Tuning a minibinder against a bacterial nucleotidyltransferase

The target is a bacterial nucleotidyltransferase, or possibly one domain of it: MAIRQEQYEKIKELAQSYGATRIILFRSAVDNPEAARDIDIACDGVRGWKLYELAARLEEELHTPFDVVPLTPPTRFTELVEKRGRVLL

The starting design is a helical minibinder of 94 residues: MDEALEAFRRLLRAILESGKHAGDPNVRRAVAEFYREGTPDAAERLTTALLMAHPSREVEDLQEMMRRIMTRLAAMGAKPELERKLRELARRLQ

Modelled complex:
């Protein structure tokens, strides 16, 4: 299932309200967006437990499972996300 | 939730027992911190340290398990319950 424009706006709005300064969509946008059950986002600026609160809020608002991953500290994984993902913010 | 935490414990134990990360000082530090603190933040730092030291599908799966557990408990407002269970998990892992 492709992510619709209004869903993109909701993701940005909610993540920014939690302090996100960078937001990158990955895996679902790259691998198989039509069959993806989860939405994967990576973000910066959201600390600690708030990251998991954001994921829970996104799942509630968008009615689909979310995984939220920090971009800091940099790892080989986050570098791939930055190279291959779709930047939302 | 108890089943998800048990799966996390078993996979974490298998990863640590593999010896692939044993020589990494950041992993040793993160393990010690997790055993001492038993917090969600310490668990996140541990899985990140494992991934940085020796990336693998098993470590990626471990991180995903932990994040799903944390997200579900955040939805329920159950952070103190998770902290209690992680402290018990850390004790049993030793």
């Amino acid at each position: 299932m492709a992510i619709r424009q209004e869903q993109y706006e909701k993701i940005k709005e909610l993540a920014q309200s939690y302090g996100a300064t960078r937001i990158i969509l990955f895996r679902s946008a790259v691998d198989n967006p039509e069959a993806a059950r989860d939405i994967d986002i990576a973000c910066d600026g959201v600390r600690g437990w708030k990251l998991y609160e954001l994921a829970a809020r996104l799942e509630e608002e968008l009615h689909t499972p979310f995984d939220v991953v920090p971009l800091t500290p940099p790892t080989r994984f986050t570098e791939l996300v930055e190279k291959r993902g779709r930047v939302l913010l | 939730m108890d089943e998800a935490l048990e799966a996390f414990r078993r996979l974490l134990r298998a990863i640590l027992e593999s010896g692939k990360h044993a020589g990494d000082p950041n992993v040793r530090r993160a393990v010690a911190e997790f055993y001492r603190e038993g917090t969600p933040d310490a668990a996140e730092r541990l899985t990140t340290a494992l991934l940085m030291a020796h990336p693998s599908r098993e470590v990626e799966d471990l991180q995903e398990m932990m994040r799903r557990i944390m997200t579900r408990l955040a939805a329920m407002g159950a952070k103190p319950e998770l902290e209690r269970k992680l402290r018990e998990l850390a004790r049993r892992l030793q």

The site mixes aromatic surface with charge. A target helix presents Trp49, Tyr52, Glu53, Ala55 and Ala56, mostly to the binder's fourth helix. Nearby lie the target's acidic Asp38, Asp40 and Asp67, while a target loop carrying Pro73 and Thr75 meets the binder's third helix.

All structures and binding changes here are computed by a model, with nothing measured in the lab. Each trial makes one or more replacements in the current lead, the best design so far, and is compared with it.

Trial 1. Glu64Lys reverses a charge on the binder's fourth helix, where the glutamate forms a salt bridge with target Arg27. Predicted affinity for the variant goes up, and it becomes the current lead. Lys64 pairs with target Asp67, and binder Pro55 comes to rest against target Arg76. The lysine also sits near the positive Arg27, but a better match to the acidic surroundings probably outweighs that repulsion.

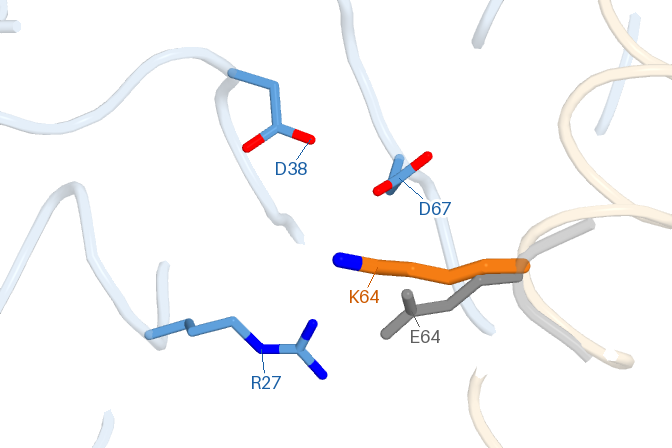
Glu64Lys with target Arg27, Asp38 and Asp67; in close-ups the old side chain is gray, the new one orange and the target's residues blue. Dashes in these pictures mark polar contacts in a single prediction; a bond that most other predictions lack is treated as absent in the text.

Trial 2. Pro55Asp + Arg68Leu + Ala74Tyr + Lys79Trp spans the interface. Pro55, in a binder loop, touches target Arg76, and binder Arg68 pairs with target Glu59 and hydrogen-bonds to the backbone of Phe66. Binder Ala74 nestles against target Trp49, Tyr52 and Glu53, while binder Lys79 leans on that same tryptophan. As modeled, the combination appears to impair binding severely, and it is dropped. No reliable bound arrangement emerges. Crowding around Trp49 and the loss of polar contacts are both plausible causes.

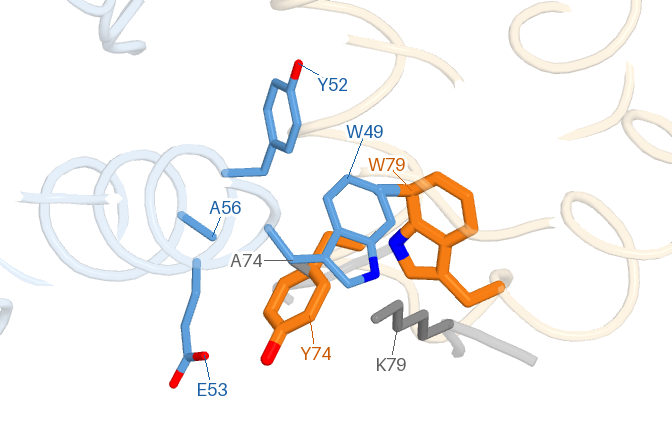
Ala74Tyr and Lys79Trp with target Trp49, Tyr52, Glu53 and Ala56.

Trial 3. Ala74Gly removes just the methyl group that the fourth helix sets against target Trp49, Tyr52 and Glu53. If it is made, the binder is predicted to bind far worse, so the alanine stays. The model can no longer place the binder with confidence. That methyl probably fills a small hollow, and glycine's flexibility may also weaken the helix.

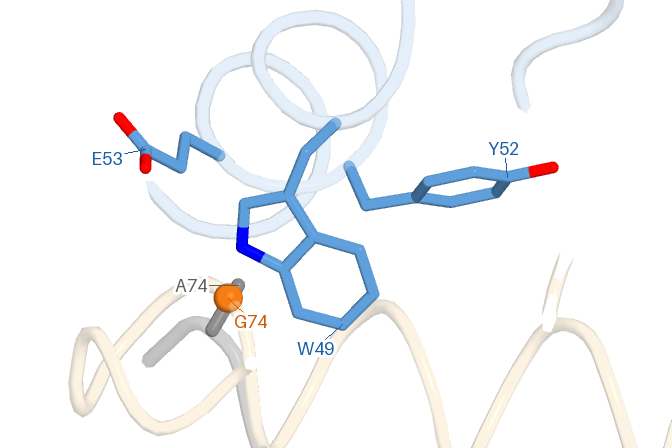
Ala74Gly with target Trp49, Tyr52 and Glu53.

Trial 4. Glu44Ala + Lys64Thr + Ala74Glu + Lys79Phe alters three binder helices. Glu44 hydrogen-bonds to target Tyr52, Lys64 pairs with target Asp67, and Ala74 and Lys79 both touch target Trp49. In summary, the prediction is a large setback, and the current lead stands. There is no trustworthy complex to inspect. A glutamate at 74 could be both too large and repelled by target Glu53, though the other replacements may share the blame.

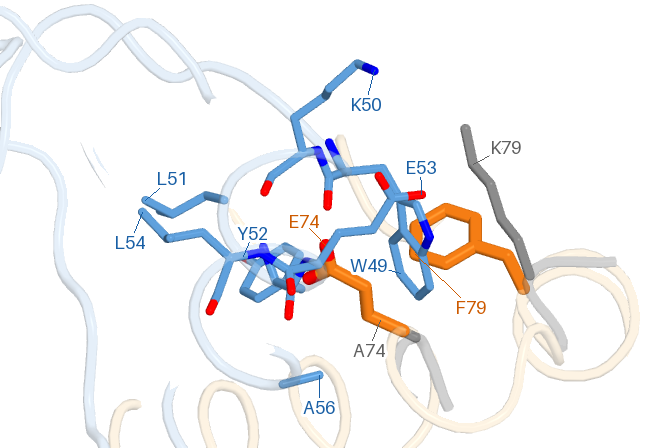
Ala74Glu and Lys79Phe, laid onto the earlier design's pose, with target residues including Trp49, Tyr52, Glu53 and Ala56.

Trial 5. Leu51Tyr + Asp61Arg changes residues on the third and fourth helices, neither in steady contact with the target. Predicted affinity improves over the current lead, and both are carried forward. Tyr51 reaches target Phe77, while Arg61 finds no lasting partner. Binder Arg67 gains a salt bridge to target Asp67, and binder Lys64 is no longer close to target Arg27. The new aromatic contact is an appealing explanation, but trading a negative charge for a positive one near an acidic surface could also help.

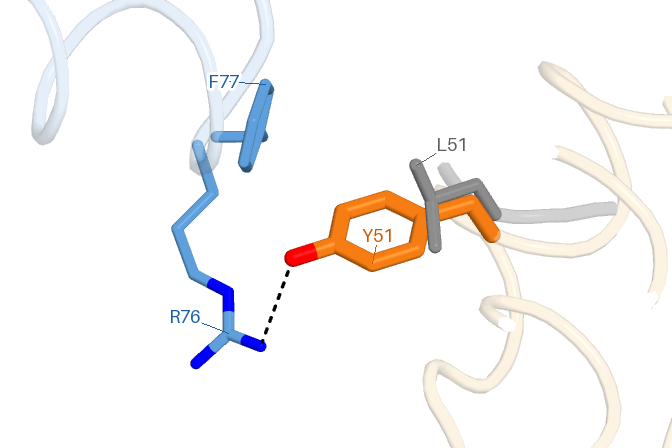
Leu51Tyr with target Arg76 and Phe77.

Trial 6. Ala74Gly is now made in the updated lead, where the alanine still meets target Trp49, Tyr52 and Glu53. Predicted affinity goes down sharply, and the variant is set aside. Gly74 only grazes target Trp49, Glu53 and Ala56. Binder Lys64 picks up a salt bridge to target Asp40, but binder Arg67 loses its hold on target Tyr52 and Asp67. The same outcome in two backgrounds suggests that this methyl helps seat the whole helix.

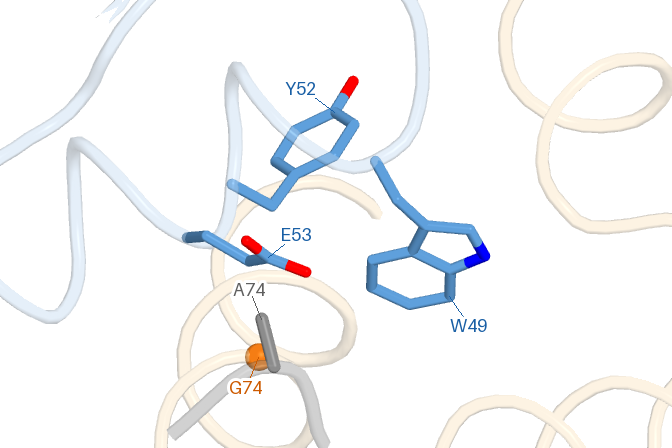
Ala74Gly beside target Trp49, Tyr52 and Glu53.

Trial 7. Pro40Val replaces a third-helix proline that has no consistent target contact in the current lead. In the model it appears to enhance binding, and it is kept. Val40 lies against target Trp49, and binder Tyr51 adds a hydrogen bond to the backbone of target Phe77. The valine likely helps by covering more of the tryptophan's nonpolar ring, perhaps settling the third helix as well.

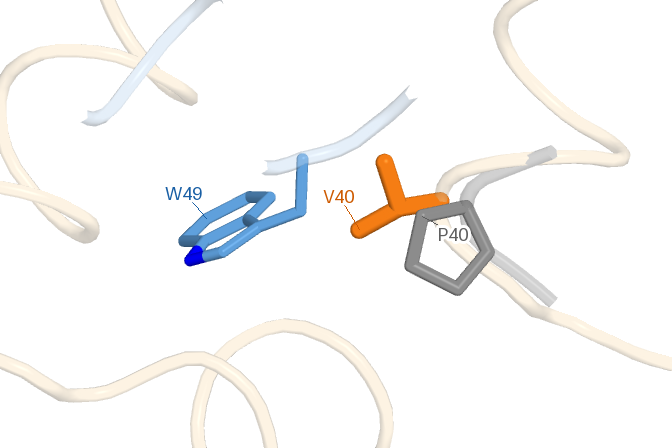
Pro40Val with target Trp49.

Trial 8. Val40Leu lengthens the side chain resting on target Trp49 by one carbon. With this replacement, the binder is expected to bind far worse, so valine remains. Leu40 still touches Trp49, but binder Lys64 loses its salt bridge to target Asp67. Leucine's different shape may nudge the binder out of position, although the contacts do not fully explain so large a drop.

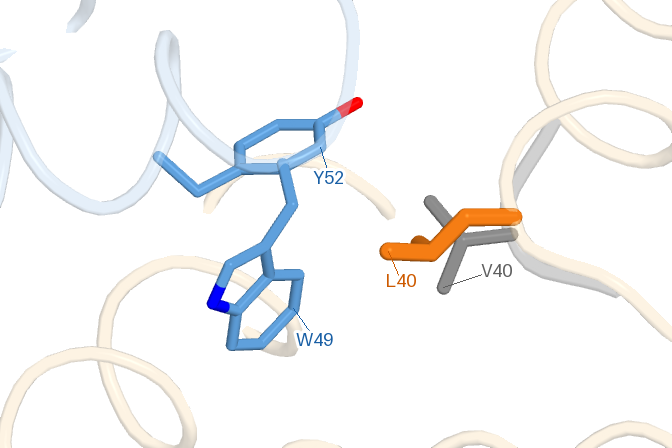
Val40Leu with target Trp49 and Tyr52.

Trial 9. Arg57Leu + Met70Tyr + Leu73Ala + Met76Arg runs along the fourth helix. Met70 touches target Trp49 and Tyr52, binder Leu73 touches that same Trp49, and the other two make no steady contact. The computed verdict is an improvement, and all four join the current lead. Tyr70 and Ala73 keep their predecessors' partners, Leu57 brushes target Ala29 and Val30, and binder Arg76 stays clear of the target. Binder Glu60 now meets target Phe77, while binder Arg61 and Lys64 engage target Val30, the lysine through a backbone hydrogen bond. A ring at 70 with a smaller neighbor at 73 may suit the aromatic patch, but no single replacement can take the credit.

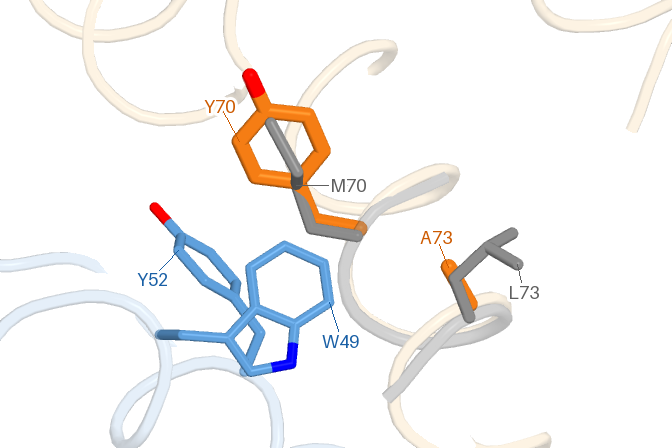
Met70Tyr and Leu73Ala with target Trp49 and Tyr52.

Trial 10. The replacements are Met52Ile + Lys64Ala + Ala74Arg + Ala75Ile. By now Lys64 lies along the target loop from Val30 to Asn32 and pairs with target Asp38, Asp40 and Asp67. Binder Met52 touches target Thr75, Ala74 sits against the target's aromatic patch, and Ala75 skims target Ala56. Predicted affinity is greatly diminished versus the current lead, which stays. The model finds no convincing way to dock the variant. Removing the aspartates' positive partner and forcing arginine into alanine's space are both likely liabilities.

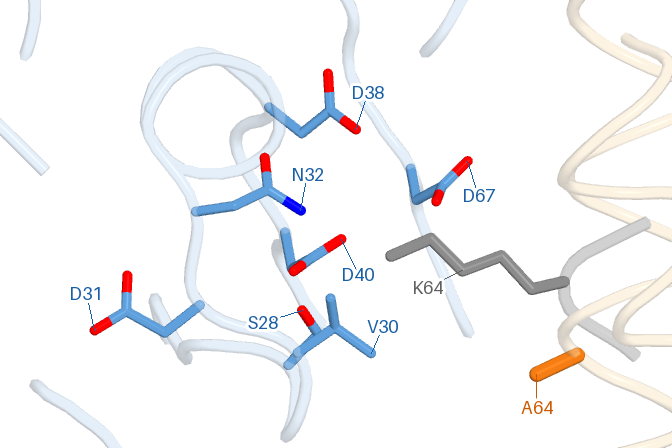
Lys64Ala with target residues including Val30, Asp38, Asp40 and Asp67.

Trial 11. Arg61Tyr replaces a fourth-helix arginine that rests on target Val30. Predicted affinity stays about the same, and the current lead keeps arginine. Tyr61 touches target Pro33 instead. Binder Leu57 and Glu60 settle on target Val30 and binder Lys64 hydrogen-bonds to target Ser28, while binder Arg68 loses its bond to the backbone of target Phe66. The gains and losses seem to cancel.

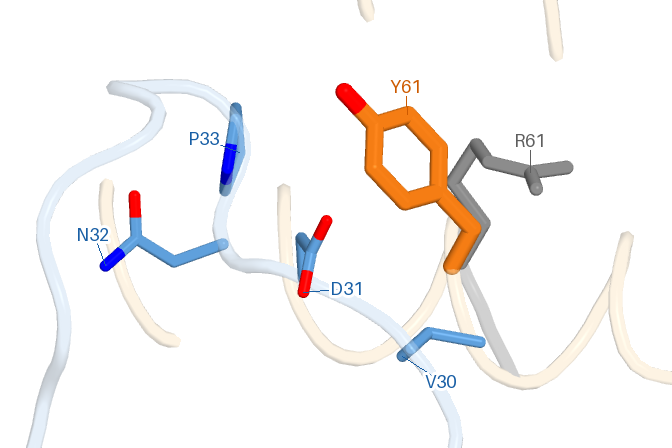
Arg61Tyr with target Val30, Asp31, Asn32 and Pro33.

Trial 12. Leu57Glu + Arg68Trp changes a leucine in light contact with target Ala29 and Val30, and an arginine bonded to target Glu59 and the Phe66 backbone. The modeled pair appears to leave binding essentially unaffected and is not adopted. Glu57 touches target Val30, and Trp68 lies across target Asn32, Glu34 and Ala35. Binder Lys64 loses some contact with target Val30 and Asp67, but binder Arg72 takes over the salt bridge to target Glu59. That handover and the tryptophan's new packing may make Arg68 replaceable here.

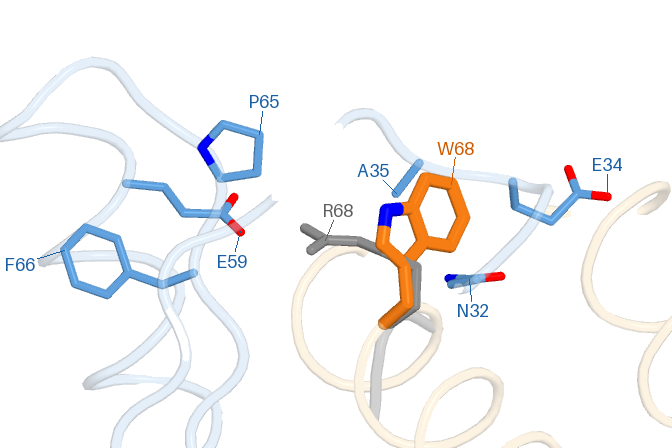
Arg68Trp with target Asn32, Glu34, Ala35, Glu59, Pro65 and Phe66.

Trial 13. Val40Pro + Thr48Asn alters third-helix residues that touch target Trp49 and Pro73, respectively. If both are made, the binder is predicted to bind worse, so neither is kept. Pro40 contacts target Gly48, Trp49 and Tyr52, and Asn48 shifts to target Thr75. Other contacts appear, including a salt bridge from binder Asp41 to target Arg47. However, binder Glu44 stops packing against target Tyr52, and binder Tyr51 loses target Thr75 and its hydrogen bond to Phe77. The helix seems to adopt a poorer position despite its new partners.

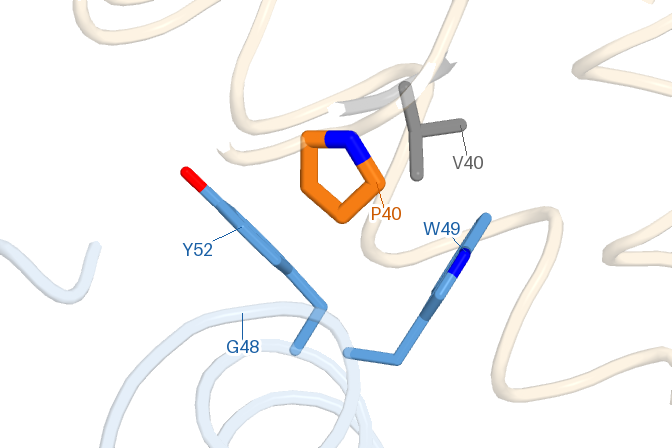
Val40Pro with target Gly48, Trp49 and Tyr52.

Trial 14. Thr71Ile puts a larger, nonpolar side chain where the fourth helix meets target Ala55 and Ala56. The prediction amounts to a neutral change, and threonine stays. Ile71 keeps both alanines and adds target Tyr52. Binder Arg67 gains a hydrogen bond to the backbone of target Val68, while binder Lys64 loses its packing against target Asp67. Both residues at 71 branch close to the backbone, so shape may matter more here than the hydroxyl.

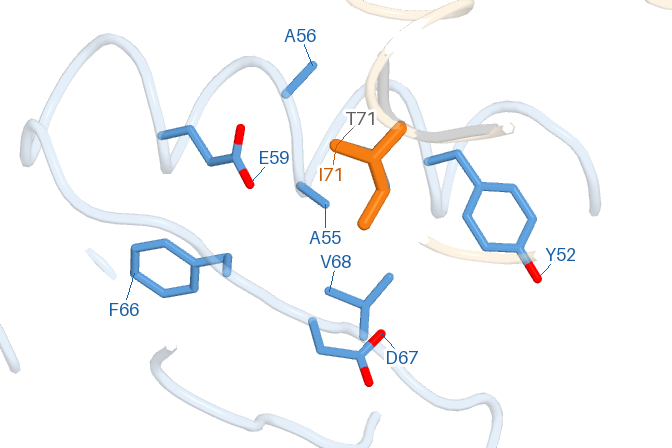
Thr71Ile with target residues including Tyr52, Ala55, Ala56 and Val68.

Trial 15. Arg68Leu + Ala74Lys replaces the arginine that engages target Glu59 and Phe66, and the alanine beside target Trp49, Tyr52 and Glu53. Computed affinity falls far below that of the current lead, and the pair is discarded. No dependable complex is predicted. Since trial 12 tolerates losing Arg68, suspicion falls mainly on the lysine, which may not fit even with Glu53 nearby to attract it. Leucine at 68 is not tested alone, however.

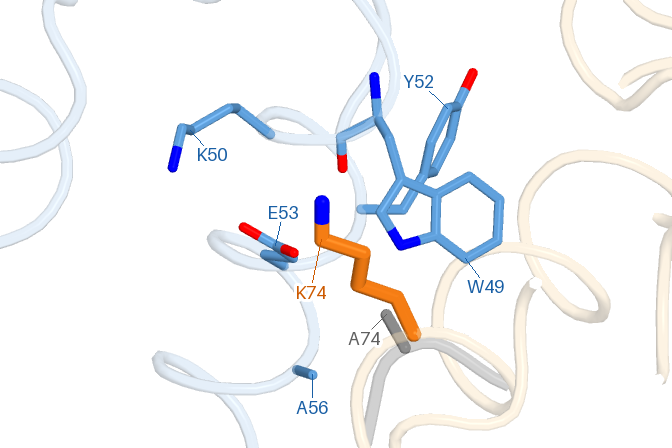
Ala74Lys, laid onto the earlier design's pose, with target Trp49, Lys50, Tyr52, Glu53 and Ala56.

Trial 16. Glu44Leu + Arg67Ala + Tyr70Leu + Leu82Ile surrounds the aromatic patch. Binder Glu44, Arg67 and Tyr70 all touch target Tyr52, and binder Tyr70 and Leu82 touch target Trp49. Arg67 also reaches target Val69 and Asp67. Predicted affinity drops steeply, leaving the current lead in place. Every new side chain still meets Trp49 or Tyr52, but the hydrogen bond from 44 and the salt bridge from 67 are gone. Binder Tyr51, Pro55 and Arg61 also lose contacts, although binder Arg68 picks up target Asp67. Nonpolar contact alone apparently cannot replace the earlier fit and polar pairing.

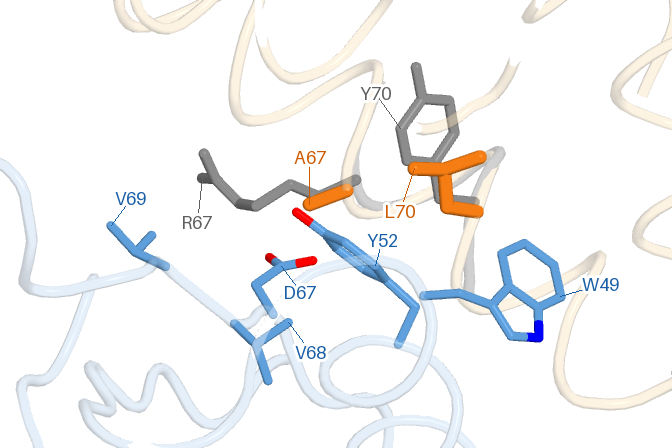
Arg67Ala and Tyr70Leu with target Trp49, Tyr52, Asp67, Val68 and Val69.

Trial 17. Val40Glu + Arg67Val changes the valine on target Trp49 and the arginine spanning target Tyr52, Val69 and Asp67. Modeled together, they appear to impair binding badly and are not kept. The binder's placement becomes too uncertain to read contacts from. Glutamate probably suits the tryptophan poorly, and valine cannot form arginine's salt bridge, so either or both could be responsible.

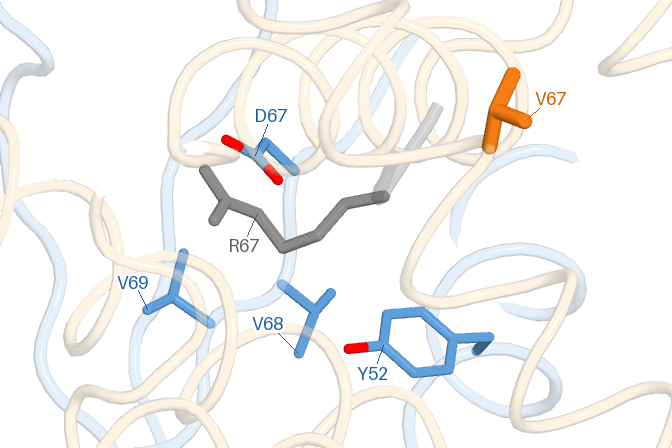
Arg67Val, laid onto the earlier design's pose, with target Tyr52, Asp67, Val68 and Val69.

The best design overall comes from trial 9 and carries Pro40Val + Leu51Tyr + Arg57Leu + Asp61Arg + Glu64Lys + Met70Tyr + Leu73Ala + Met76Arg. It is predicted to bind far better than the start, with a confidently modeled interface.

Its sequence is: MDEALEAFRRLLRAILESGKHAGDPNVRRAVAEFYREGTVDAAERLTTALYMAHPSLEVERLQKMMRRIYTRAAARGAKPELERKLRELARRLQ

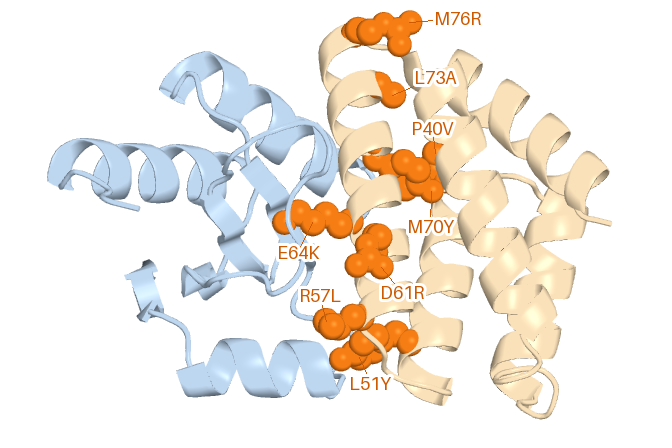
The whole final complex, with the target pale blue, the binder pale orange and the side chains that differ from the start as orange spheres.

For this target, the predictions favor a close fit around its Trp49 and Tyr52. The clearest binder preferences are alanine at 74 and valine at 40. Glycine at 74 is very costly by itself, and every combination with a larger residue there fares badly. At 40, valine outperforms both proline and leucine. Binder Glu44, Tyr70, Ala73, Lys79 and Leu82 complete this patch, though none is tested alone.

The predictions also favor positive charge facing the target's aspartates, with lysine at binder position 64 and, on the evidence of combined replacements, arginine at 67. Tyrosine at binder position 51, introduced alongside Arg61, extends the interface to target Phe77. Binder positions 57, 61, 68 and 71 allow some variation. The changes to avoid are resizing Ala74, lengthening Val40, placing an acid at 64, and stripping out the polar side chains that pair with target Tyr52 and Asp67.